The starting design was a 72-residue minibinder modelled against a DUF2141 domain-containing protein from Halieaceae.

Target sequence: MGRVAGCKAFLVGAVLLAGSQVSGATLTVVISDFHSDVGALNIGIYDNKNDWLGGSTVQKRSLTVREHNVGGVVTTSFDVEPGEYAISVHHDDNDNGKMDTNFIGIPKEPTGSSNGAIPKFGPPKYKDAAFRVGDEDLEIPIKLLD

Starting design: SESLIDQLSRDELKRFMREFLEELYRNGYLDEEYYQNPDFFDDDNFYSNVNYYRMQYGADTMDRFLRRLLNQ

Structure prediction before any mutation:
Amino acid sequence: MGRVAGCKAFLVGAVLLAGSQVSGATLTVVISDFHSDVGALNIGIYDNKNDWLGGSTVQKRSLTVREHNVGGVVTTSFDVEPGEYAISVHHDDNDNGKMDTNFIGIPKEPTGSSNGAIPKFGPPKYKDAAFRVGDEDLEIPIKLLD
Amino acid sequence: SESLIDQLSRDELKRFMREFLEELYRNGYLDEEYYQNPDFFDDDNFYSNVNYYRMQYGADTMDRFLRRLLNQ
């Protein structure tokens, strides 16, 4: 009579563990307006102003354009906790070989930022690229500019 | 540790960035509005502005320019 209780307690324990998931959202980053399928898109997710556009990211990803381009668009997703974020994309589409041995004449590589934070008279600012994430999934369109 | 730019104090980095932006401007890689914009050196945005050019040109390029300035 008491031997069936052990199996039911096991199932109840598994249900309780499944119910304790942490809240978060999926960010779907949709990158467009790259002018070639050469090289890679380097995506950085930042959560503070001091690290903005630098090497210290919350998450990062590099995607080969030729392998991930579907109809002129590259799409990728990140799972994040609730909070404030900003996203930068850099298209590494040049062979930078020996162009600058005597001078800093490297062509500017295409970039884009979340919220359409486009450089005007300076680099894009964190506050202009920043957005909040709650529990809802977001689509983050990023158009590259030369 | 590995990049010369990373070893500069804040004030040294500001002086370097003034020279770097002037070089870009003189050679036609930076429009006057960008070069004259005082917001670049604003404390709230200064490091991210440096990071932007580091992304665009790479640390090796900026280190080479710094070495040329130090050898003058």

The binder lay mainly across target loops. Its first helix and the following loop met the target's F103 and I104, its second helix covered F121, and its third ran past W52, L53 and P123. All structures and binding changes described here came from a model's predictions, and none was measured.

## Mutant 1: E23K, D39E and Y52K

Binder E23 had rested on the target's F103 and I104, D39 had grazed K125, and Y52 had lain against L53, P123 and P124. With all three changed, the predicted binding outlook was negative. No reliable pose emerged, and the changes were dropped. Putting a charge in a nonpolar patch at position 52 may have been costly, but that change was not isolated.

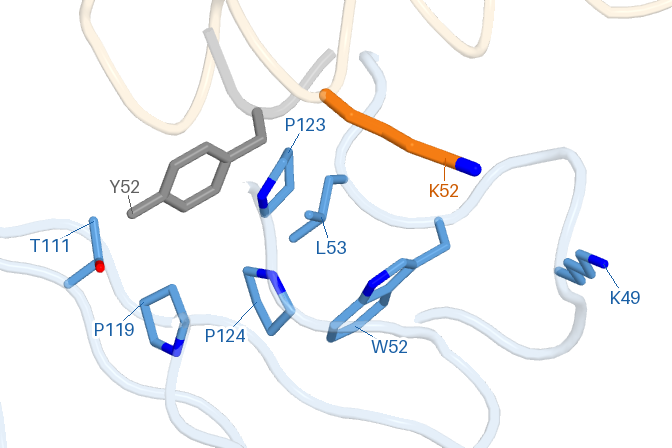
Y52K near the target's L53, P123 and P124, with the old side chain gray, the new one orange and target residues blue. Here and below, any dashes link polar atoms that lie close in one sampled model; the description keeps to bonds found in a majority of the models.

## Mutant 2: S48G

S48, in the binder's third helix, had leaned on the target's W52. The glycine mutant was predicted to bind better and became the best design so far. G48 only brushed target K49, W52 and L53. Binder D39 gained a salt bridge to K125, while M55 left L53. Removing the side chain may have let the helix settle more favorably.

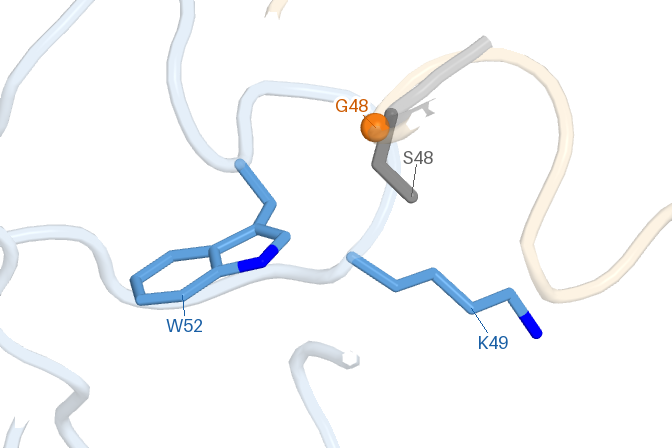
S48G beside the target's K49 and W52.

## Mutant 3: N37L

The binder's loop residue N37 had hydrogen-bonded to the backbone of target F121. Carrying leucine, the modelled complex appeared about as stable as the best design so far, which was retained. L37 skimmed target F121, G122 and P123, and binder Q56 lost its bond to the E109 backbone. Neither hydrogen bond seemed essential.

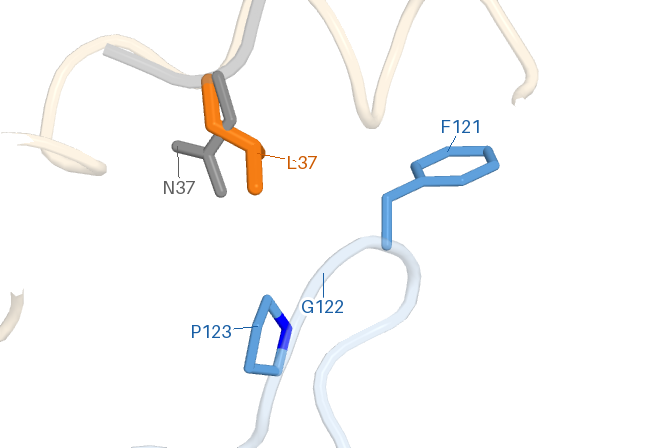
N37L beside the target's F121, G122 and P123.

## Mutant 4: N49H

N49, in the binder's third helix, had sat against target P123. The computed outlook for histidine was strongly negative, and it was discarded. The model could not place this binder with confidence, perhaps because the ring needed more room than the site offered.

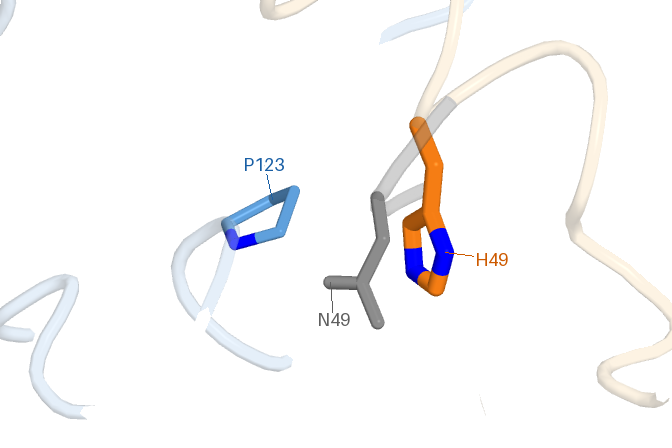
N49H beside the target's P123.

## Mutant 5: D31P

D31, in the loop after the binder's first helix, had made no lasting target contact. The proline mutant was expected to bind better and was carried forward. P31 made no lasting contact either, and binder Q56 left target K108. The contacts did not explain the gain, although proline may have stiffened the loop in a useful shape.

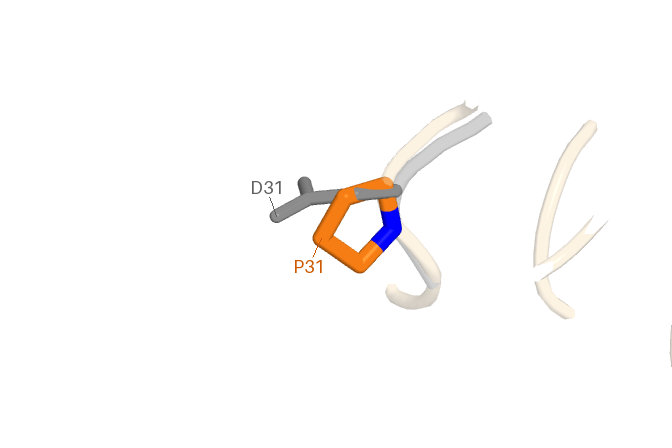
D31P, with no target residue close enough to be drawn.

## Mutant 6: N27Q

By this stage N27, in the binder's first helix, had no steady hold on the target. With glutamine, the predicted complex appeared less stable than the best design so far and was set aside. Q27 just reached target N102 and I104, and binder E23 settled on F103. These added contacts left the decline unexplained.

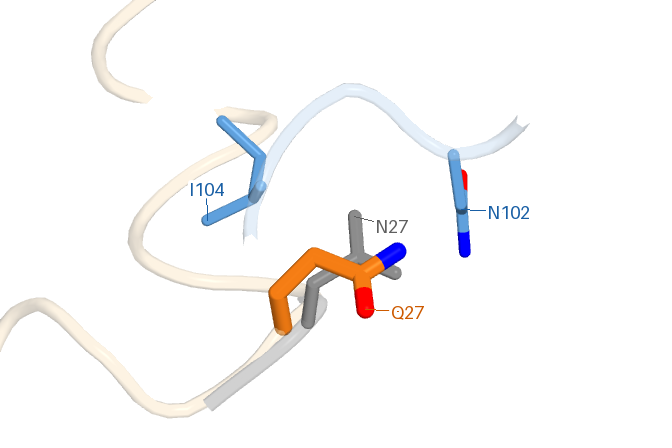
N27Q beside the target's N102 and I104.

## Mutant 7: Y29L, Y47Q and Y57T

Binder Y29, in a loop, had touched target I104, while Y47 and Y57, in the third helix, had touched N50 and I106 respectively. The predicted binding outlook was positive, and all three changes were kept.

L29 formed a backbone-to-backbone hydrogen bond with target I104, Q47 stayed on N50, and T57 lay against I104. Binder P31 now met F103, and Q56 rested on G105 and bonded to its backbone. Smaller side chains may have let this target loop approach more closely, though no single change could be credited.

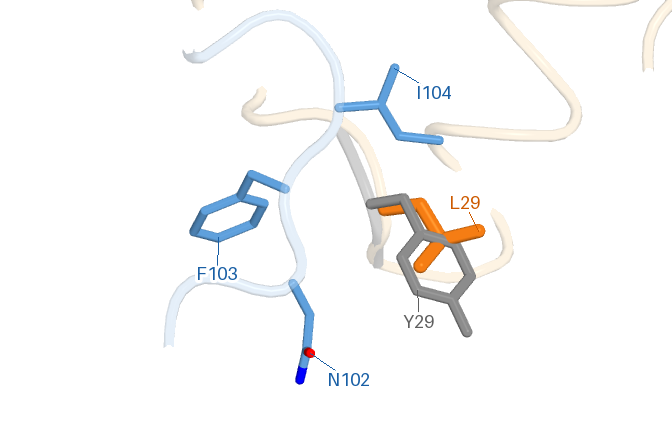
Y29L near the target's N102, F103 and I104, with the old binder laid onto the new pose.

## Mutant 8: N45H

N45, in the binder's third helix, had lain against target K125. The histidine mutant was predicted to bind worse and was not kept. H45 touched the same lysine, so the contacts offered no clear cause. The ring may have fitted less well than the small amide.

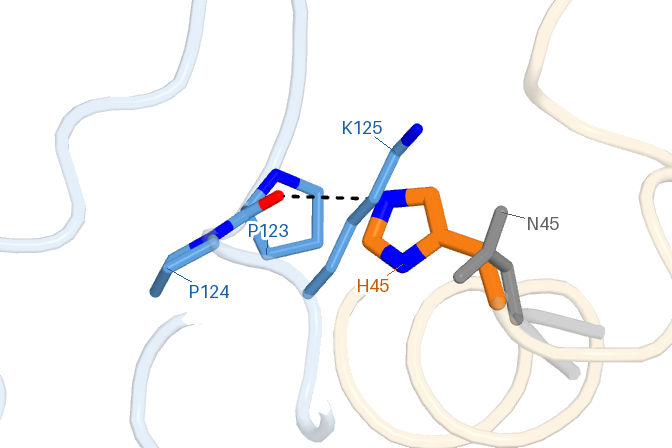
N45H beside the target's P123, P124 and K125.

## Mutant 9: E33A

E33, in the binder's second helix, had rested on target F121. Carrying alanine, the modelled complex appeared about as stable as the best design so far, and glutamate stayed. A33 still met F121, suggesting that the nonpolar base of the side chain sufficed without the charge.

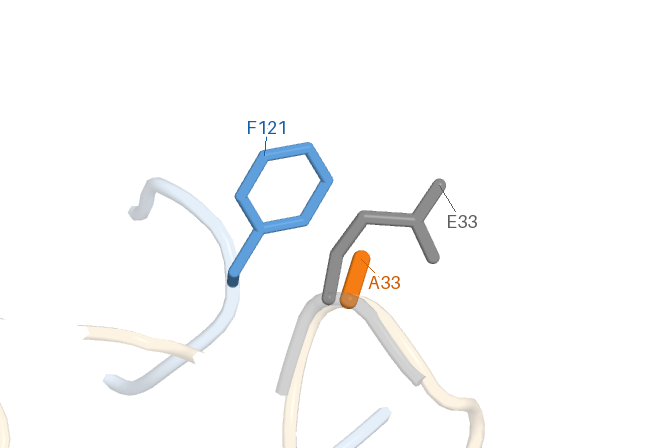
E33A beside the target's F121.

## Mutant 10: Y52F

Binder Y52 had contacted target L53, G105 and P123 and hydrogen-bonded to the G105 backbone. The computed outlook for phenylalanine was neutral, so tyrosine remained. F52 lost the bond but kept the packing and added target P107. The aromatic ring therefore seemed to matter more than the hydroxyl.

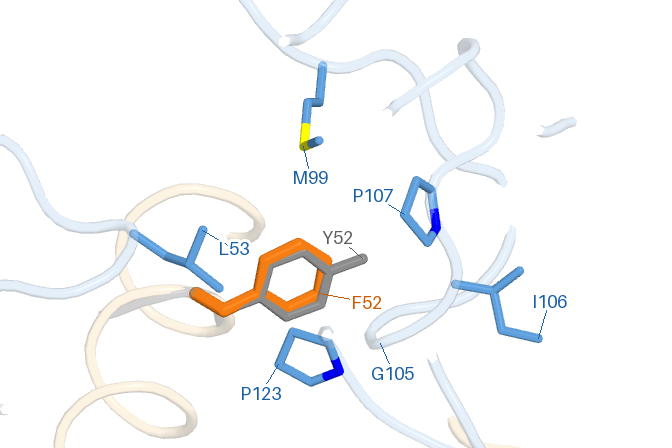
Y52F among the target's L53, G105, P107 and P123.

## Mutant 11: L30W

The binder's loop residue L30 had lightly touched target F103 and I104. The tryptophan mutant was expected to bind worse and was dropped. W30 lay on target K108, and the pose shifted. Binder F20 and E23 gained F103, and N51 gained L53, but L24 left I104, P31 left F103, and L29 lost its backbone bond. The bulky indole probably disturbed the fit around that target loop.

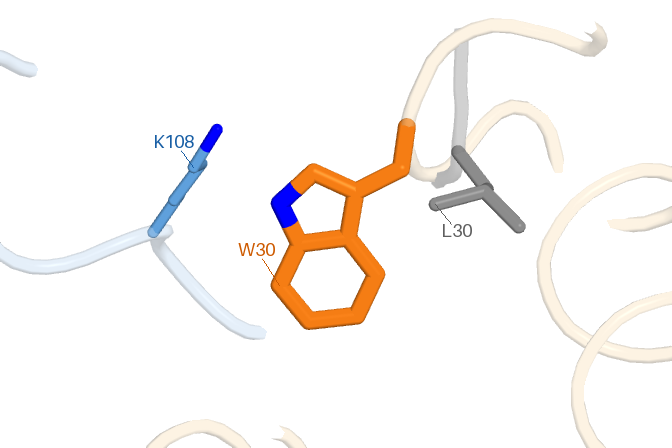
L30W near the target's K108, with the old binder laid onto the new pose.

## Mutant 12: N49Q

Binder N49 still sat against target P123. With glutamine, the predicted complex appeared far less stable than the best design so far, and asparagine was retained. Q49 reached P123, but binder L29 lost its bond to I104, Y53 left I104, and P31 left F103. Like histidine, glutamine is larger than asparagine, suggesting a tight site where extra bulk disrupted contacts elsewhere.

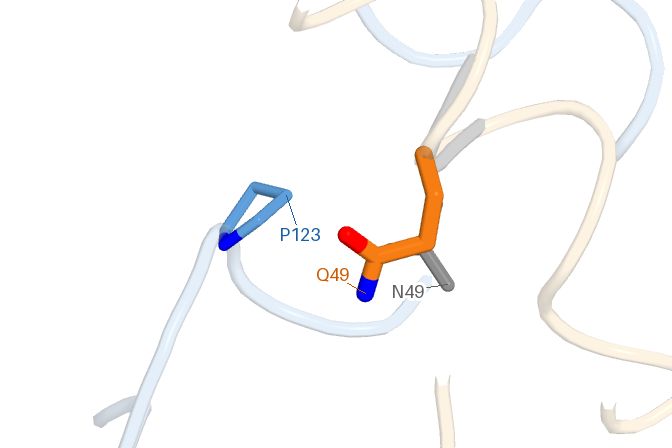
N49Q beside the target's P123.

## Mutant 13: Q47M

Binder Q47 had lain on target N50. The predicted binding outlook for methionine was positive, and the change was adopted. M47 kept the same partner, so no new contact explained the gain. A flexible nonpolar chain may have covered this surface at a lower cost in lost hydration.

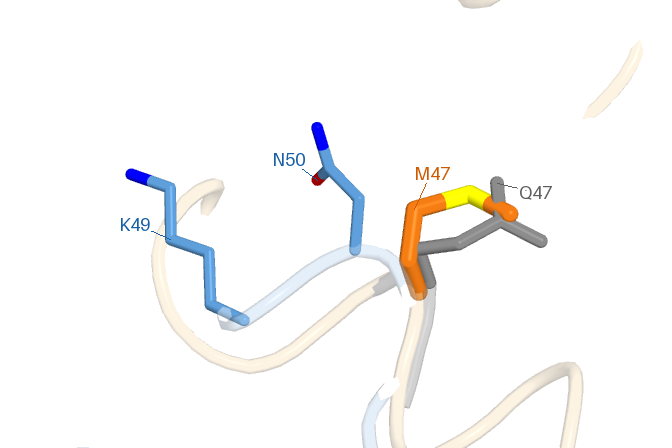
Q47M beside the target's K49 and N50.

## Mutant 14: R10G

R10, in the binder's first helix, had only grazed target N50. The glycine mutant was predicted to bind about equally well, and arginine stayed. G10 had no lasting target contact, consistent with a peripheral position that contributed little.

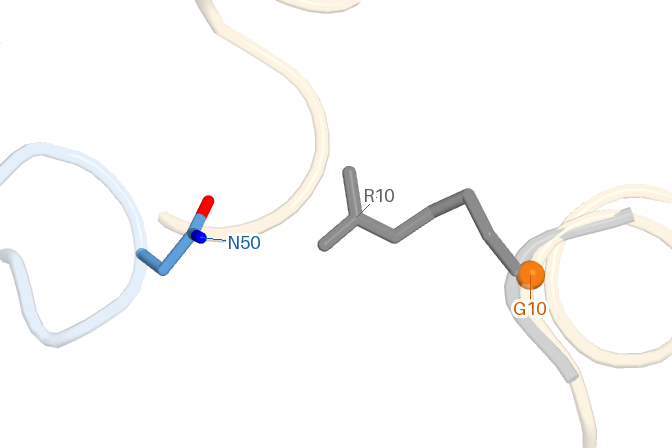
R10G near the target's N50.

## Mutant 15: E33D, N51L and Y53E

Binder E33 had rested on target F121, N51 had touched G54 and bonded to the N50 and W52 backbones, and Y53 had covered I104 and G105. Carrying all three changes, the modelled complex appeared far less stable than the best design so far, and they were discarded.

In a different pose, D33 still met target F121, but L51 only skimmed L53 and G54, and E53 barely reached P123. Leucine cannot form the amide's hydrogen bonds, and glutamate is a poor cover for a nonpolar surface. Both were plausible causes, though the three effects could not be separated.

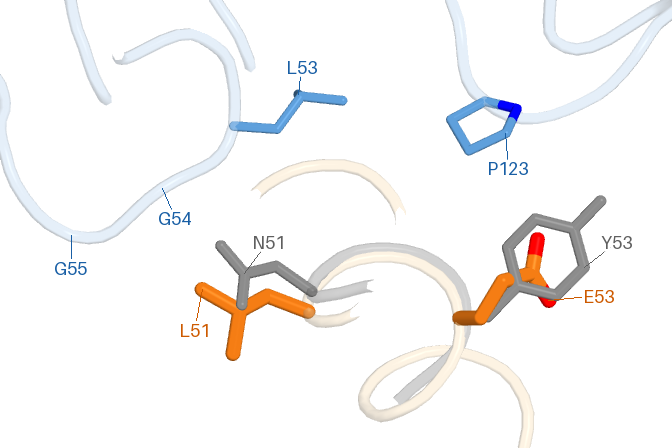
N51L and Y53E near the target's L53, G54 and P123, with the old binder laid onto the new pose.

## Mutant 16: E33G

Binder E33 remained on target F121. The computed outlook for glycine was strongly negative, and it was not kept. G33 scarcely touched F121, binder N37 lost its bond to that residue's backbone, and Y52 and Q56 lost theirs to G105. Since alanine had been tolerated, this position probably needed at least a methyl group for packing or helix stability.

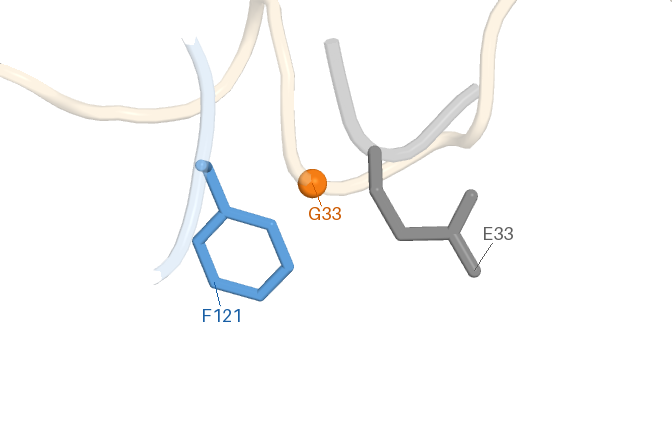
E33G beside the target's F121.

## Mutant 17: M47E

Binder M47 had rested on target N50. The glutamate mutant was predicted to bind worse and was set aside. E47 kept N50 and formed a salt bridge with target K49, and the binder's D43 backbone also bonded to K49, but D44 lost its own bridge to that lysine. The new charge apparently traded one ion pair for another while giving up nonpolar packing.

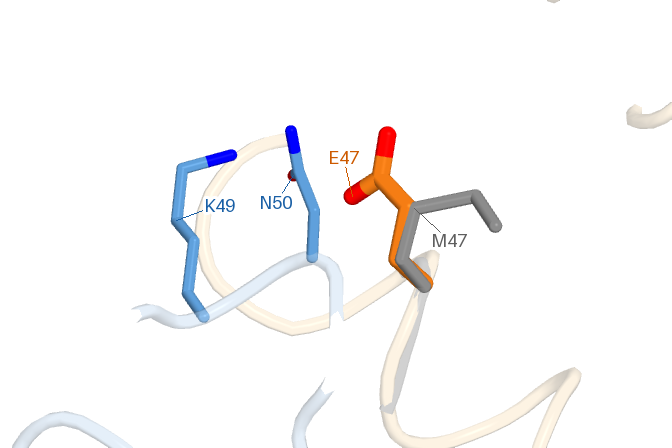
M47E beside the target's K49 and N50.

## The resulting design

The best design overall was mutant 13, which carried Y29L, D31P, Y47M, S48G and Y57T. It had a confidently modelled interface and was predicted to bind far better than the starting design.

Final design: SESLIDQLSRDELKRFMREFLEELYRNGLLPEEYYQNPDFFDDDNFMGNVNYYRMQTGADTMDRFLRRLLNQ

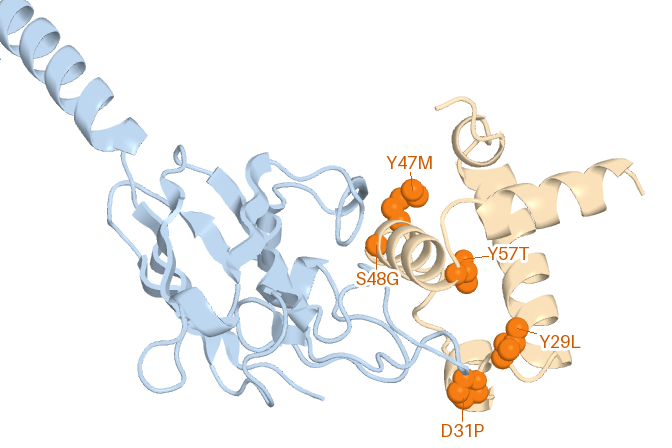
The whole final complex, with the target pale blue, the binder pale orange and side chains differing from the start as orange spheres.

The predictions favored a close fit around the target's F103 to I106 loop, supplied by binder L24, L29, P31, Y34, Y53, Q56 and T57, with backbone bonds to I104 and G105. Against target F121 and P123, they favored glutamate or alanine at binder position 33, the compact N49, and an aromatic ring at 52. Near target N50 and W52, they favored methionine at 47 and glycine at 48, with N51 bonding to the backbone, while binder D44 and D39 paired with target K49 and K125. They disfavored larger side chains at binder positions 27, 30, 45 and especially 49, glycine at 33, and a negative charge at 47.